# Sequential Mutation of a Helical Minibinder Against a LuxR-Type HTH Protein

The target was the HTH luxR-type domain-containing protein from *Gordonibacter*, of which the sequence used may be a single domain.

Target sequence: MSSKPSGEPKRADTPWRRTCRGIAELYKLSPRETEIFFLIAKGRNAEYVQQKLVISMHTAKTHIANIYHKLGVHSSQEMLSLIEMFREEDIKSQKQD

Starting minibinder, the first baseline: MSKKEKKEIKELIEILAEEVQALNQIAQAIRKKMRKIKKGKDAKSKDAKKILKILKKAKNALRKAMASLFKTIQKLKKILKNA

Folding the sequences together gives this model.
Amino acid sequence: MSSKPSGEPKRADTPWRRTCRGIAELYKLSPRETEIFFLIAKGRNAEYVQQKLVISMHTAKTHIANIYHKLGVHSSQEMLSLIEMFREEDIKSQKQD
Amino acid sequence: MSKKEKKEIKELIEILAEEVQALNQIAQAIRKKMRKIKKGKDAKSKDAKKILKILKKAKNALRKAMASLFKTIQKLKKILKNA
């Protein structure tokens, strides 16, 4: 949500959020998958996703499975390791700026 | 930066992104093979353990290469944003 309309830049992302956005773009996650990805990247489970997005448990689990498939991971631990590996590289590129 | 140079950088980003996707597919194929070996009848054998170690190293090298390309992509995107 933005409280400042056109003509002003958005607030800068945290390193974690910037990395997750870059991953979502790189792995071509859909807008819905990207939204869910941000939640599970914070450690939220399928129940939280169900309640937050007002969707069925089946739909939430299906989206999470599709995200895992696109990322080439098979657990939340593998997903978090991937994010951390990319985050470390992303932080290095920002410091070189 | 000229509009031509921006277009060329965008095209390079797309090429690098496709390479990350290709590397990811190879890493997943290796992971699938490793799981098959771990479920196999000779999973505890000396040869199986040696093969799994080699495959794990190969998978990790691919993921490290993916992270390096990700860094390059983020740098190029920042150049486009600042141009």
């Amino acid at each position: 949500m933005s409280s400042k309309p056109s003509g002003e830049p958005k607030r800068a992302d945290t390193p974690w959020r910037r990395t997750c956005r870059g991953i979502a773009e790189l792995y071509k996650l859909s807008p819905r998958e990207t939204e869910i990805f941000f939640l599970i990247a914070k450690g939220r489970n399928a129940e939280y996703v169900q309640q937050k997005l007002v969707i069925s448990m089946h739909t939430a689990k299906t989206h999470i499975a599709n995200i895992y498939h696109k990322l080439g991971v098979h657990s939340s631990q593998e997903m978090l390791s991937l994010i951390e590996m990319f985050r470390e590289e992303d932080i290095k590129s920002q410091k070189q700026d | 930066m000229s509009k031509k140079e921006k277009k060329e950088i965008k095209e390079l980003i797309e090429i690098l992104a496709e390479e990350v996707q290709a590397l990811n597919q190879i890493a997943q194929a290796i992971r699938k093979k490793m799981r098959k070996i771990k479920k196999g009848k000779d999973a505890k054998s000396k040869d199986a353990k040696k093969i799994l170690k080699i495959l794990k190293k190969a998978k990790n090298a691919l993921r490290k290469a993916m992270a390096s390309l990700f860094k390059t992509i983020q740098k190029l995107k920042k150049i486009l944003k600042n141009a």

All structures and binding effects described here were computed by models; none was measured in an experiment.

1. The first mutant carried K78R, near the C-terminal end of the binder's helix 2. In the baseline, K78 made no steady contact with the target. The predicted effect was strongly positive, and K78R was carried into the baseline. R78 itself only grazed the target's S93 and Q94, but nearby binder residues gained contacts: F70 and Q74 with the target's D90, the latter through a hydrogen bond, and K71 with K92. Both lysine and arginine are long and positively charged, so these contacts do not fully explain so large an effect.

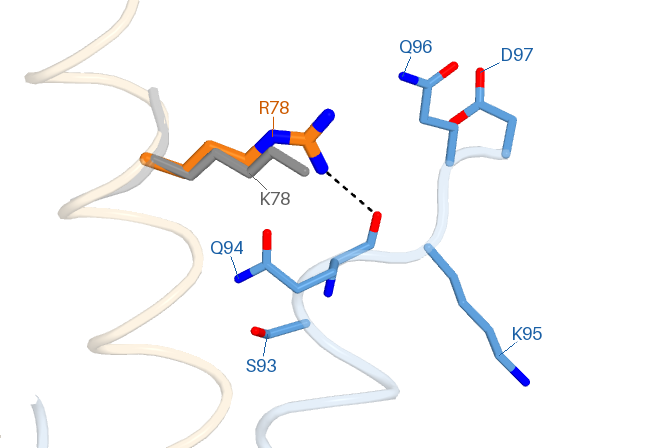
Close-up of K78R, with the old side chain in gray, the new one in orange and the target's S93, Q94, K95, Q96 and D97 in blue. In every panel, a dashed line is a polar contact in that particular model; a bond that most other predictions lack is treated as absent in the text.

2. The next mutation was F70L, in the middle of the binder's helix 2. F70 lay against a largely hydrophobic group of target residues, T19, G22, I23, L26 and F86, and also touched D90. For this mutant the predicted effect was strongly negative, and the baseline kept F70. The model did not settle on a reliable placement for the mutant, so no new contacts can be described. A likely reason is that leucine, smaller and not aromatic, filled this site less well than phenylalanine.

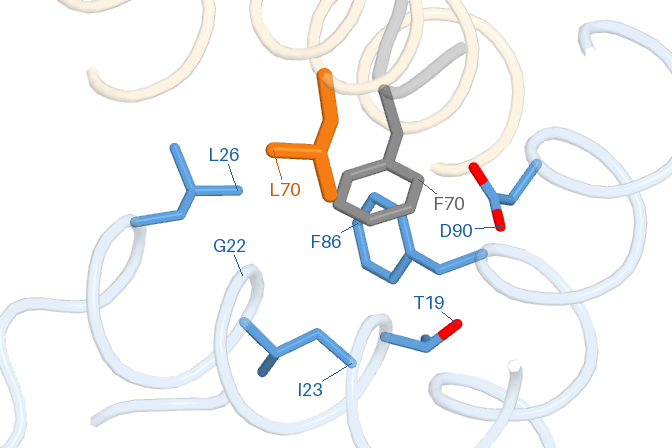
Close-up of F70L with the target's T19, G22, I23, L26, F86 and D90.

3. K71G removed a whole side chain from the binder's helix 2. K71 had rested against the target's E89, K92 and S93. The mutation had a positive predicted effect and joined the baseline. G71 now made a hydrogen bond to S93 through its own backbone, and the binder's R78 gained a salt bridge with the target's D90, while K75 lost its contact with S93. Glycine has no side chain to hold the two surfaces apart, which may have allowed the closer backbone contact.

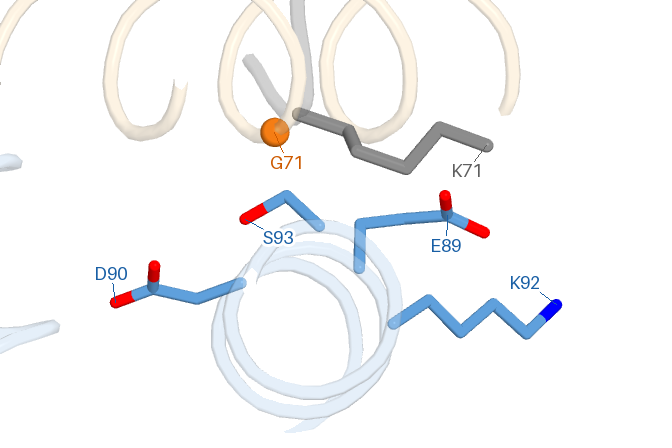
Close-up of K71G with the target's E89, D90, K92 and S93.

4. In the fourth mutant, A67K placed a long, charged side chain where the binder's helix 2 had a small one. A67 had sat against the target's M85, F86 and E89. The predicted effect was strongly negative, so A67 stayed in the baseline. K67 formed a salt bridge with the target's E88 and still touched M85 and E89, but contact with F86 was lost. The binder's R63 also lost its salt bridge with E78 and its hydrogen bond to the backbone of G72. Lysine was probably too bulky for this site, and the new salt bridge did not make up for the disruption.

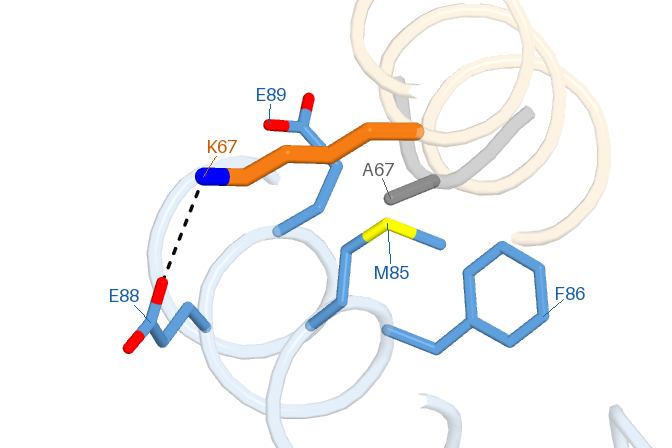
Close-up of A67K with the target's M85, F86, E88 and E89.

5. R78Q returned to position 78 of the binder, replacing the arginine with a shorter, uncharged side chain. R78 had formed a salt bridge with the target's D90, hydrogen bonds to the side chain and backbone of S93, and contacts with Q94, although it also lay near the like-charged R18. The predicted effect was neutral, and the baseline kept R78. Q78 made a hydrogen bond to Q94, and the binder's K75 regained contact with S93. The loss of the salt bridge may have been offset by these contacts and by relief from the nearby positive charge.

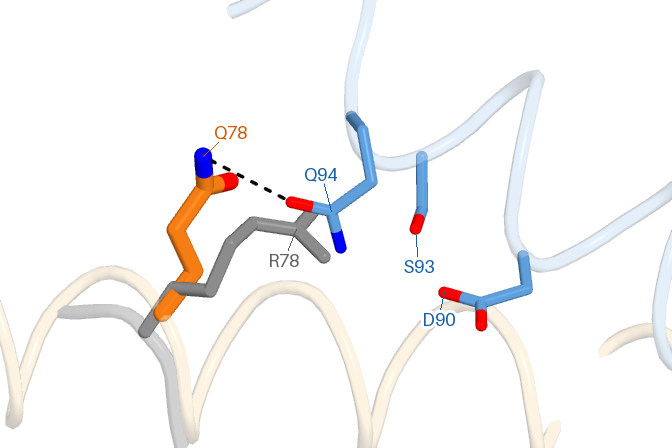
Close-up of R78Q with the target's D90, S93 and Q94.

6. K75S shortened a side chain further along the same face of the binder's helix 2. K75 had made a hydrogen bond to the target's Q96, close to the end of the target chain. No real change was predicted, and K75 was retained. S75 made a hydrogen bond to D97 instead, and the binder's R78 no longer lay close to the target's R18. One polar contact had replaced another, which may be why the balance held.

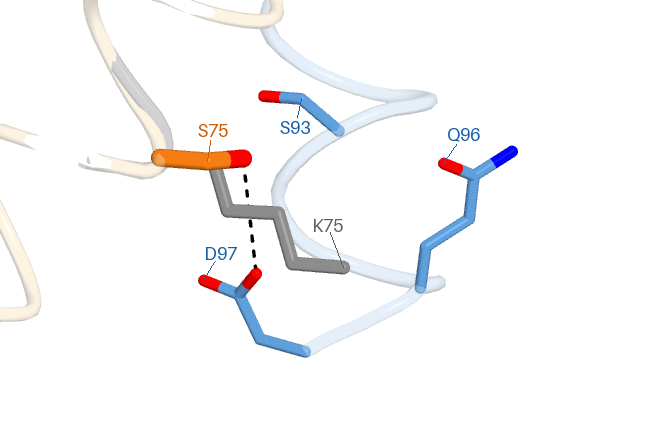
Close-up of K75S with the target's S93, Q96 and D97.

7. F70L was then tried again, this time on a baseline that included G71. F70 of the binder touched the target's T19, G22, I23, F86 and D90. Once more the predicted effect was strongly negative, and F70 was kept. As before, the model gave no reliable placement from which to read new contacts. The repeated result suggests that the need for a large aromatic side chain here did not depend on having lysine at position 71.

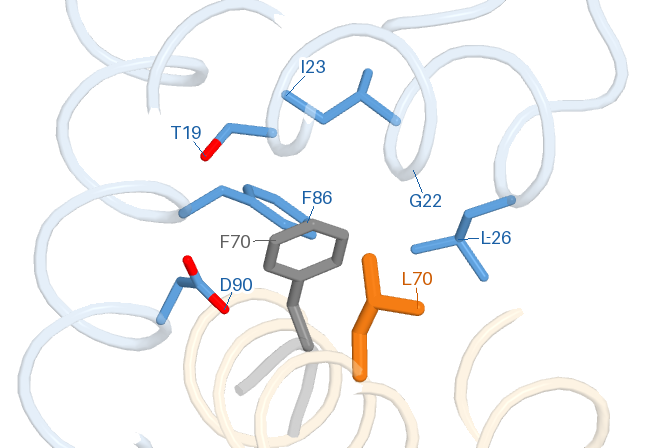
Close-up of F70L on the later baseline, with the target's T19, G22, I23, L26, F86 and D90.

8. M66Q exchanged a hydrophobic side chain on the binder's helix 2 for a polar one of similar length. M66 had rested against the target's F86. A positive effect was predicted, and M66Q entered the baseline. Q66 made a hydrogen bond to the target's Y27, which also gained a hydrogen bond from the binder's R63 and contacts with V20 and N24 on helix 1. In exchange, R63 lost its salt bridge with E78, and G71 lost its backbone hydrogen bond to S93. Glutamine probably suited this site because it could bond with the polar hydroxyl of tyrosine, as methionine could not do well.

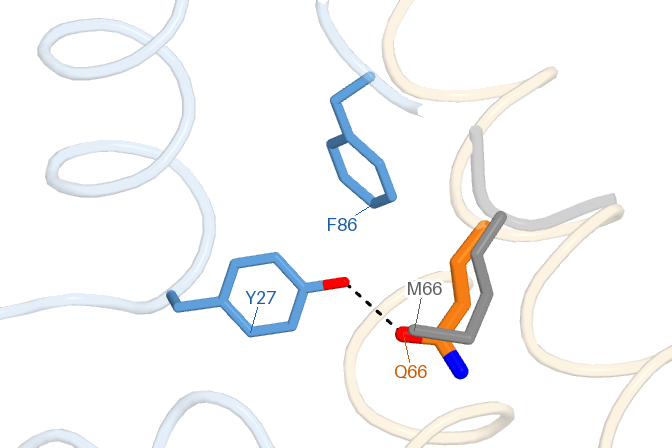
Close-up of M66Q with the target's Y27 and F86.

9. Q21H moved to helix 1 of the binder, where Q21 made a hydrogen bond to the backbone of the target's L26. The predicted effect was neutral, and Q21 stayed in the baseline. H21 made no steady contact with the target, although the binder's K75 came to rest against Q96. The hydrogen bond from position 21 therefore seemed to contribute little to the predicted binding.

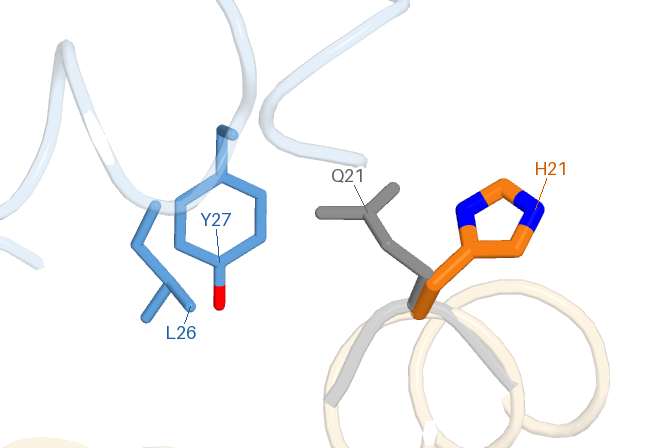
Close-up of Q21H with the target's L26 and Y27.

10. K75S was tested a second time, now with Q66 in the baseline. Here K75 of the binder touched the target's S93, Q96 and D97 only lightly. The mutation was again predicted to have no clear effect, and K75 was kept. S75 brushed S93 and D97, and the binder's G71 recovered its backbone hydrogen bond to S93. With so little contact on either side of the exchange, a small change in binding was to be expected.

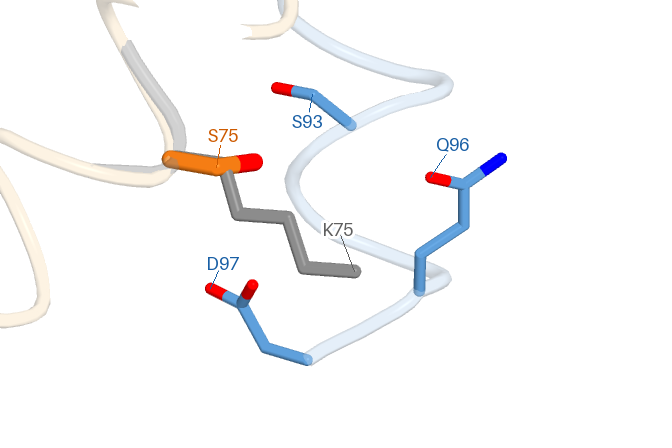
Close-up of K75S on the later baseline, with the target's S93, Q96 and D97.

11. N60M introduced a longer, hydrophobic side chain near the start of the binder's helix 2, where N60 had no steady contact with the target. The mutant was predicted to bind about as well as the baseline, which was left unchanged. M60 came only lightly against the target's M85. Elsewhere, the binder's K75 gained a hydrogen bond to Q96, while R31 lost its salt bridge with E78. The new hydrophobic contact was probably too slight to matter.

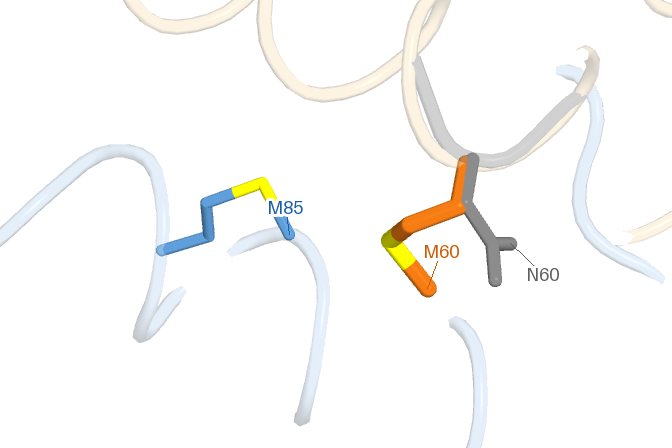
Close-up of N60M with the target's M85.

12. S68K lengthened a side chain on the binder's helix 2 and gave it a positive charge. S68 had only slight contact with the target's E89. The predicted effect was neutral, and S68 remained. K68 lay more fully against E89, but no salt bridge was seen despite the opposite charges. The extra contact may have been too loose to add much.

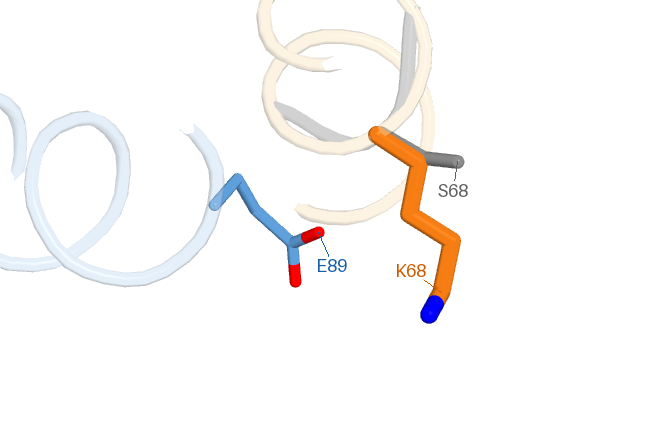
Close-up of S68K with the target's E89.

13. K64R kept the positive charge at position 64 of the binder's helix 2 but changed its shape. K64 had made slight contact with the target's M85. Predicted binding was essentially unchanged, and K64 was retained. R64 rested more firmly against M85. Because methionine is uncharged, it offered the arginine no partner for a salt bridge, which may explain the lack of gain.

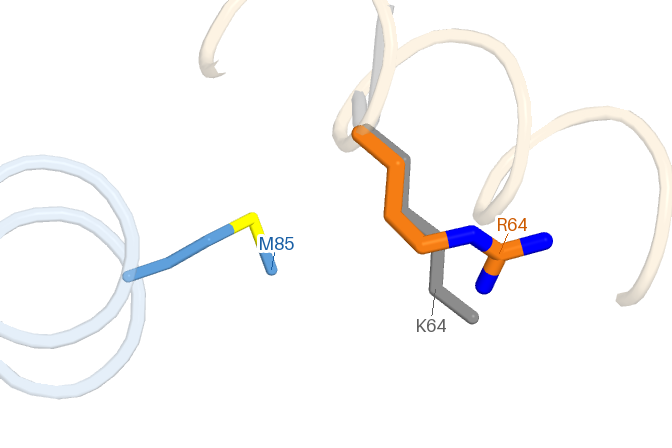
Close-up of K64R with the target's M85.

14. At the same position, K64E reversed the charge. The starting point was again the slight contact between K64 of the binder and M85 of the target. This mutant, too, had a neutral predicted effect, and the baseline did not change. E64 also lay against M85. That a positive and a negative side chain gave the same result suggests that charge mattered little beside this uncharged residue.

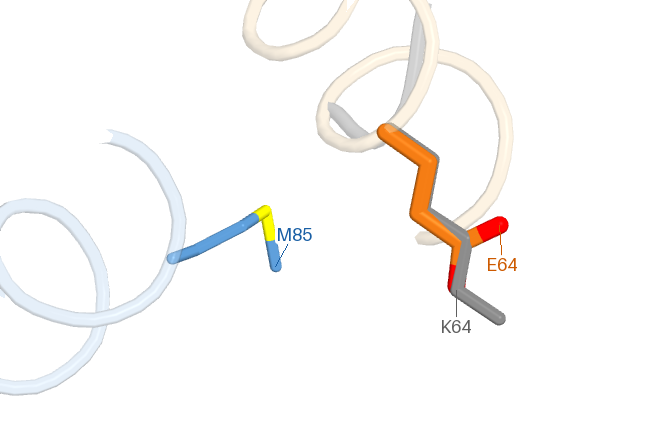
Close-up of K64E with the target's M85.

15. S68R placed arginine at position 68 of the binder, where S68 made slight contact with the target's E89. No meaningful effect was predicted, and S68 stayed in place. R68 touched E89 just as lightly as serine had. Opposite charge alone was apparently not enough to create a firm contact here.

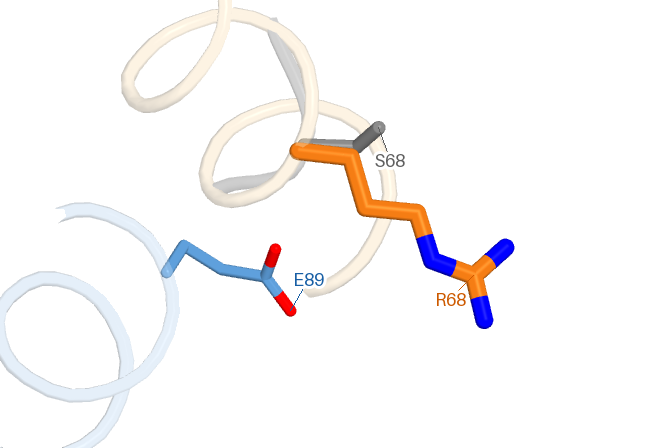
Close-up of S68R with the target's E89.

16. Q66N kept the same polar group at position 66 of the binder but shortened the side chain by one carbon. Q66 had made a hydrogen bond to the target's Y27. The predicted effect was negative, and the baseline kept Q66. N66 only skimmed Y27 and F86. The binder's R63 regained its salt bridge with E78 but lost its hydrogen bonds to Y27 and to the backbone of L71. Asparagine was probably too short to hold the bond to Y27.

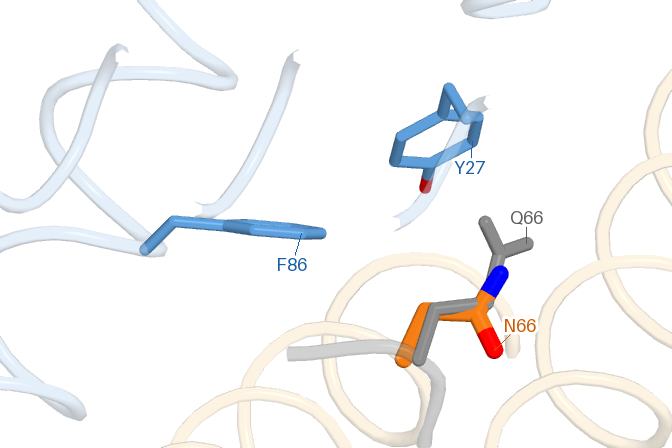
Close-up of Q66N with the target's Y27 and F86.

17. R31E reversed a charge on helix 1 of the binder. R31 had lain against the target's H74, with a hydrogen bond to it and a salt bridge with E78. Even so, the predicted effect was neutral, and R31 was kept. E31 still rested against H74, but its hydrogen bond and salt bridge were gone. The binder's R35 now made a hydrogen bond to H74, which may have compensated in part.

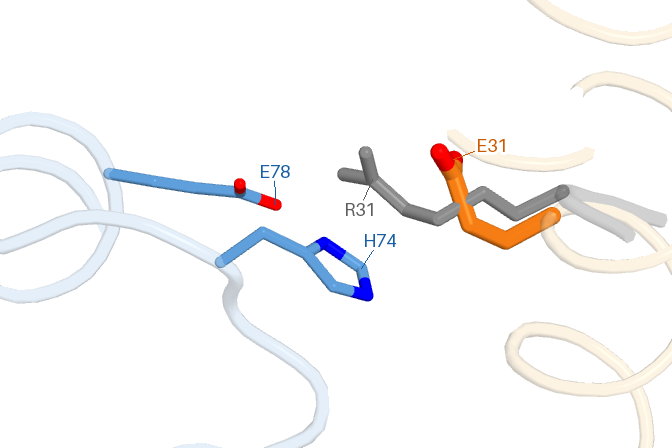
Close-up of R31E with the target's H74 and E78.

18. K75L replaced a charged side chain on the binder's helix 2 with a hydrophobic one. K75 had made light contact with the target's S93, Q96 and D97. The mutant was predicted to be on a par with the baseline, and K75 remained. L75 grazed S93 and Q96 and no longer touched D97. These target residues are polar or charged, so leucine had little hydrophobic surface to bury against.

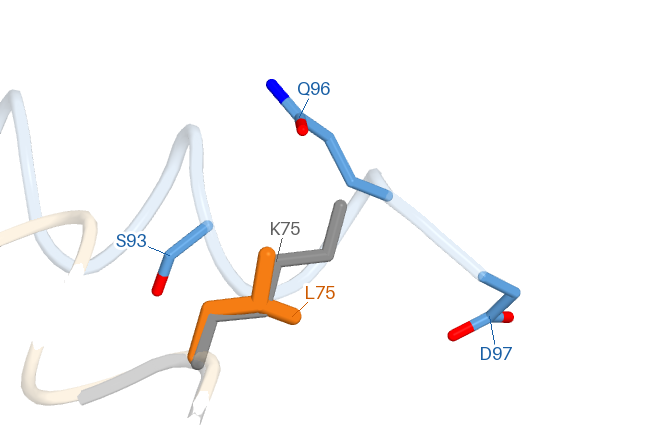
Close-up of K75L with the target's S93, Q96 and D97.

19. Q21N shortened the side chain at position 21 on the binder's helix 1, where Q21 made a hydrogen bond to the backbone of the target's L26. The predicted effect was neutral, and Q21 was kept. N21 made the same hydrogen bond. An unchanged contact fits an unchanged result.

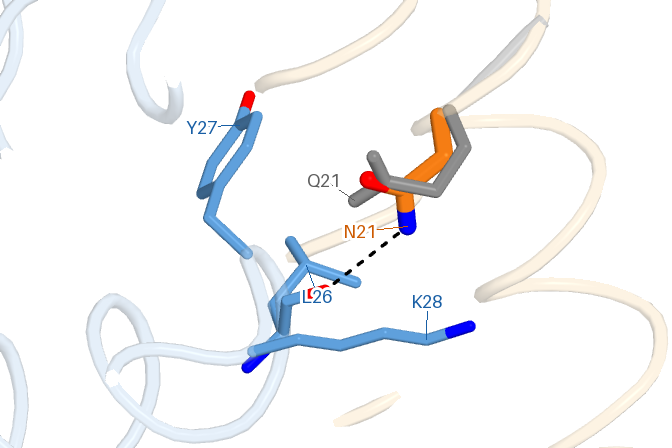
Close-up of Q21N with the target's L26, Y27 and K28.

The best design overall was therefore the baseline carrying K78R, K71G and M66Q, with a strongly positive predicted effect relative to the starting minibinder.

Final design: MSKKEKKEIKELIEILAEEVQALNQIAQAIRKKMRKIKKGKDAKSKDAKKILKILKKAKNALRKAQASLFGTIQKLKRILKNA

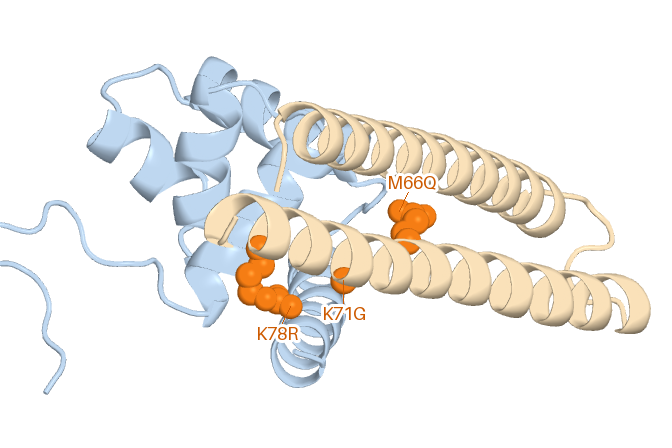
The whole final complex, with the target in pale blue, the binder in pale orange and the side chains that differ from the start shown as orange spheres.

## What this target wants from a binder

The predictions favored a binder whose helix 2 carried most of the decisive contacts. At its center, position 70 called for a large aromatic side chain against the target's T19, G22, I23, L26 and F86; leucine failed there on two baselines. Position 67 favored a small residue beside M85 and F86, and the one long, charged replacement tried was strongly unfavorable. Position 66 favored a polar side chain long enough to bond with Y27, as glutamine did and asparagine did not.

Glycine was preferred to lysine at position 71, though its backbone bond to S93 came and went between models. Arginine was strongly preferred to lysine at position 78, yet glutamine later did as well, so a positive charge there was not shown to be essential. R63 and K77 also made polar contacts in the final model, with Y27 and E25 among their partners, but neither was mutated.

The changes tried at positions 21, 31, 60, 64, 68 and 75 made little predicted difference, even when contacts were gained or lost. The predictions thus advise against shrinking the aromatic residue at 70, crowding position 67 or shortening the side chain at 66, and they suggest that extra light contacts at the edge of the interface bring little benefit.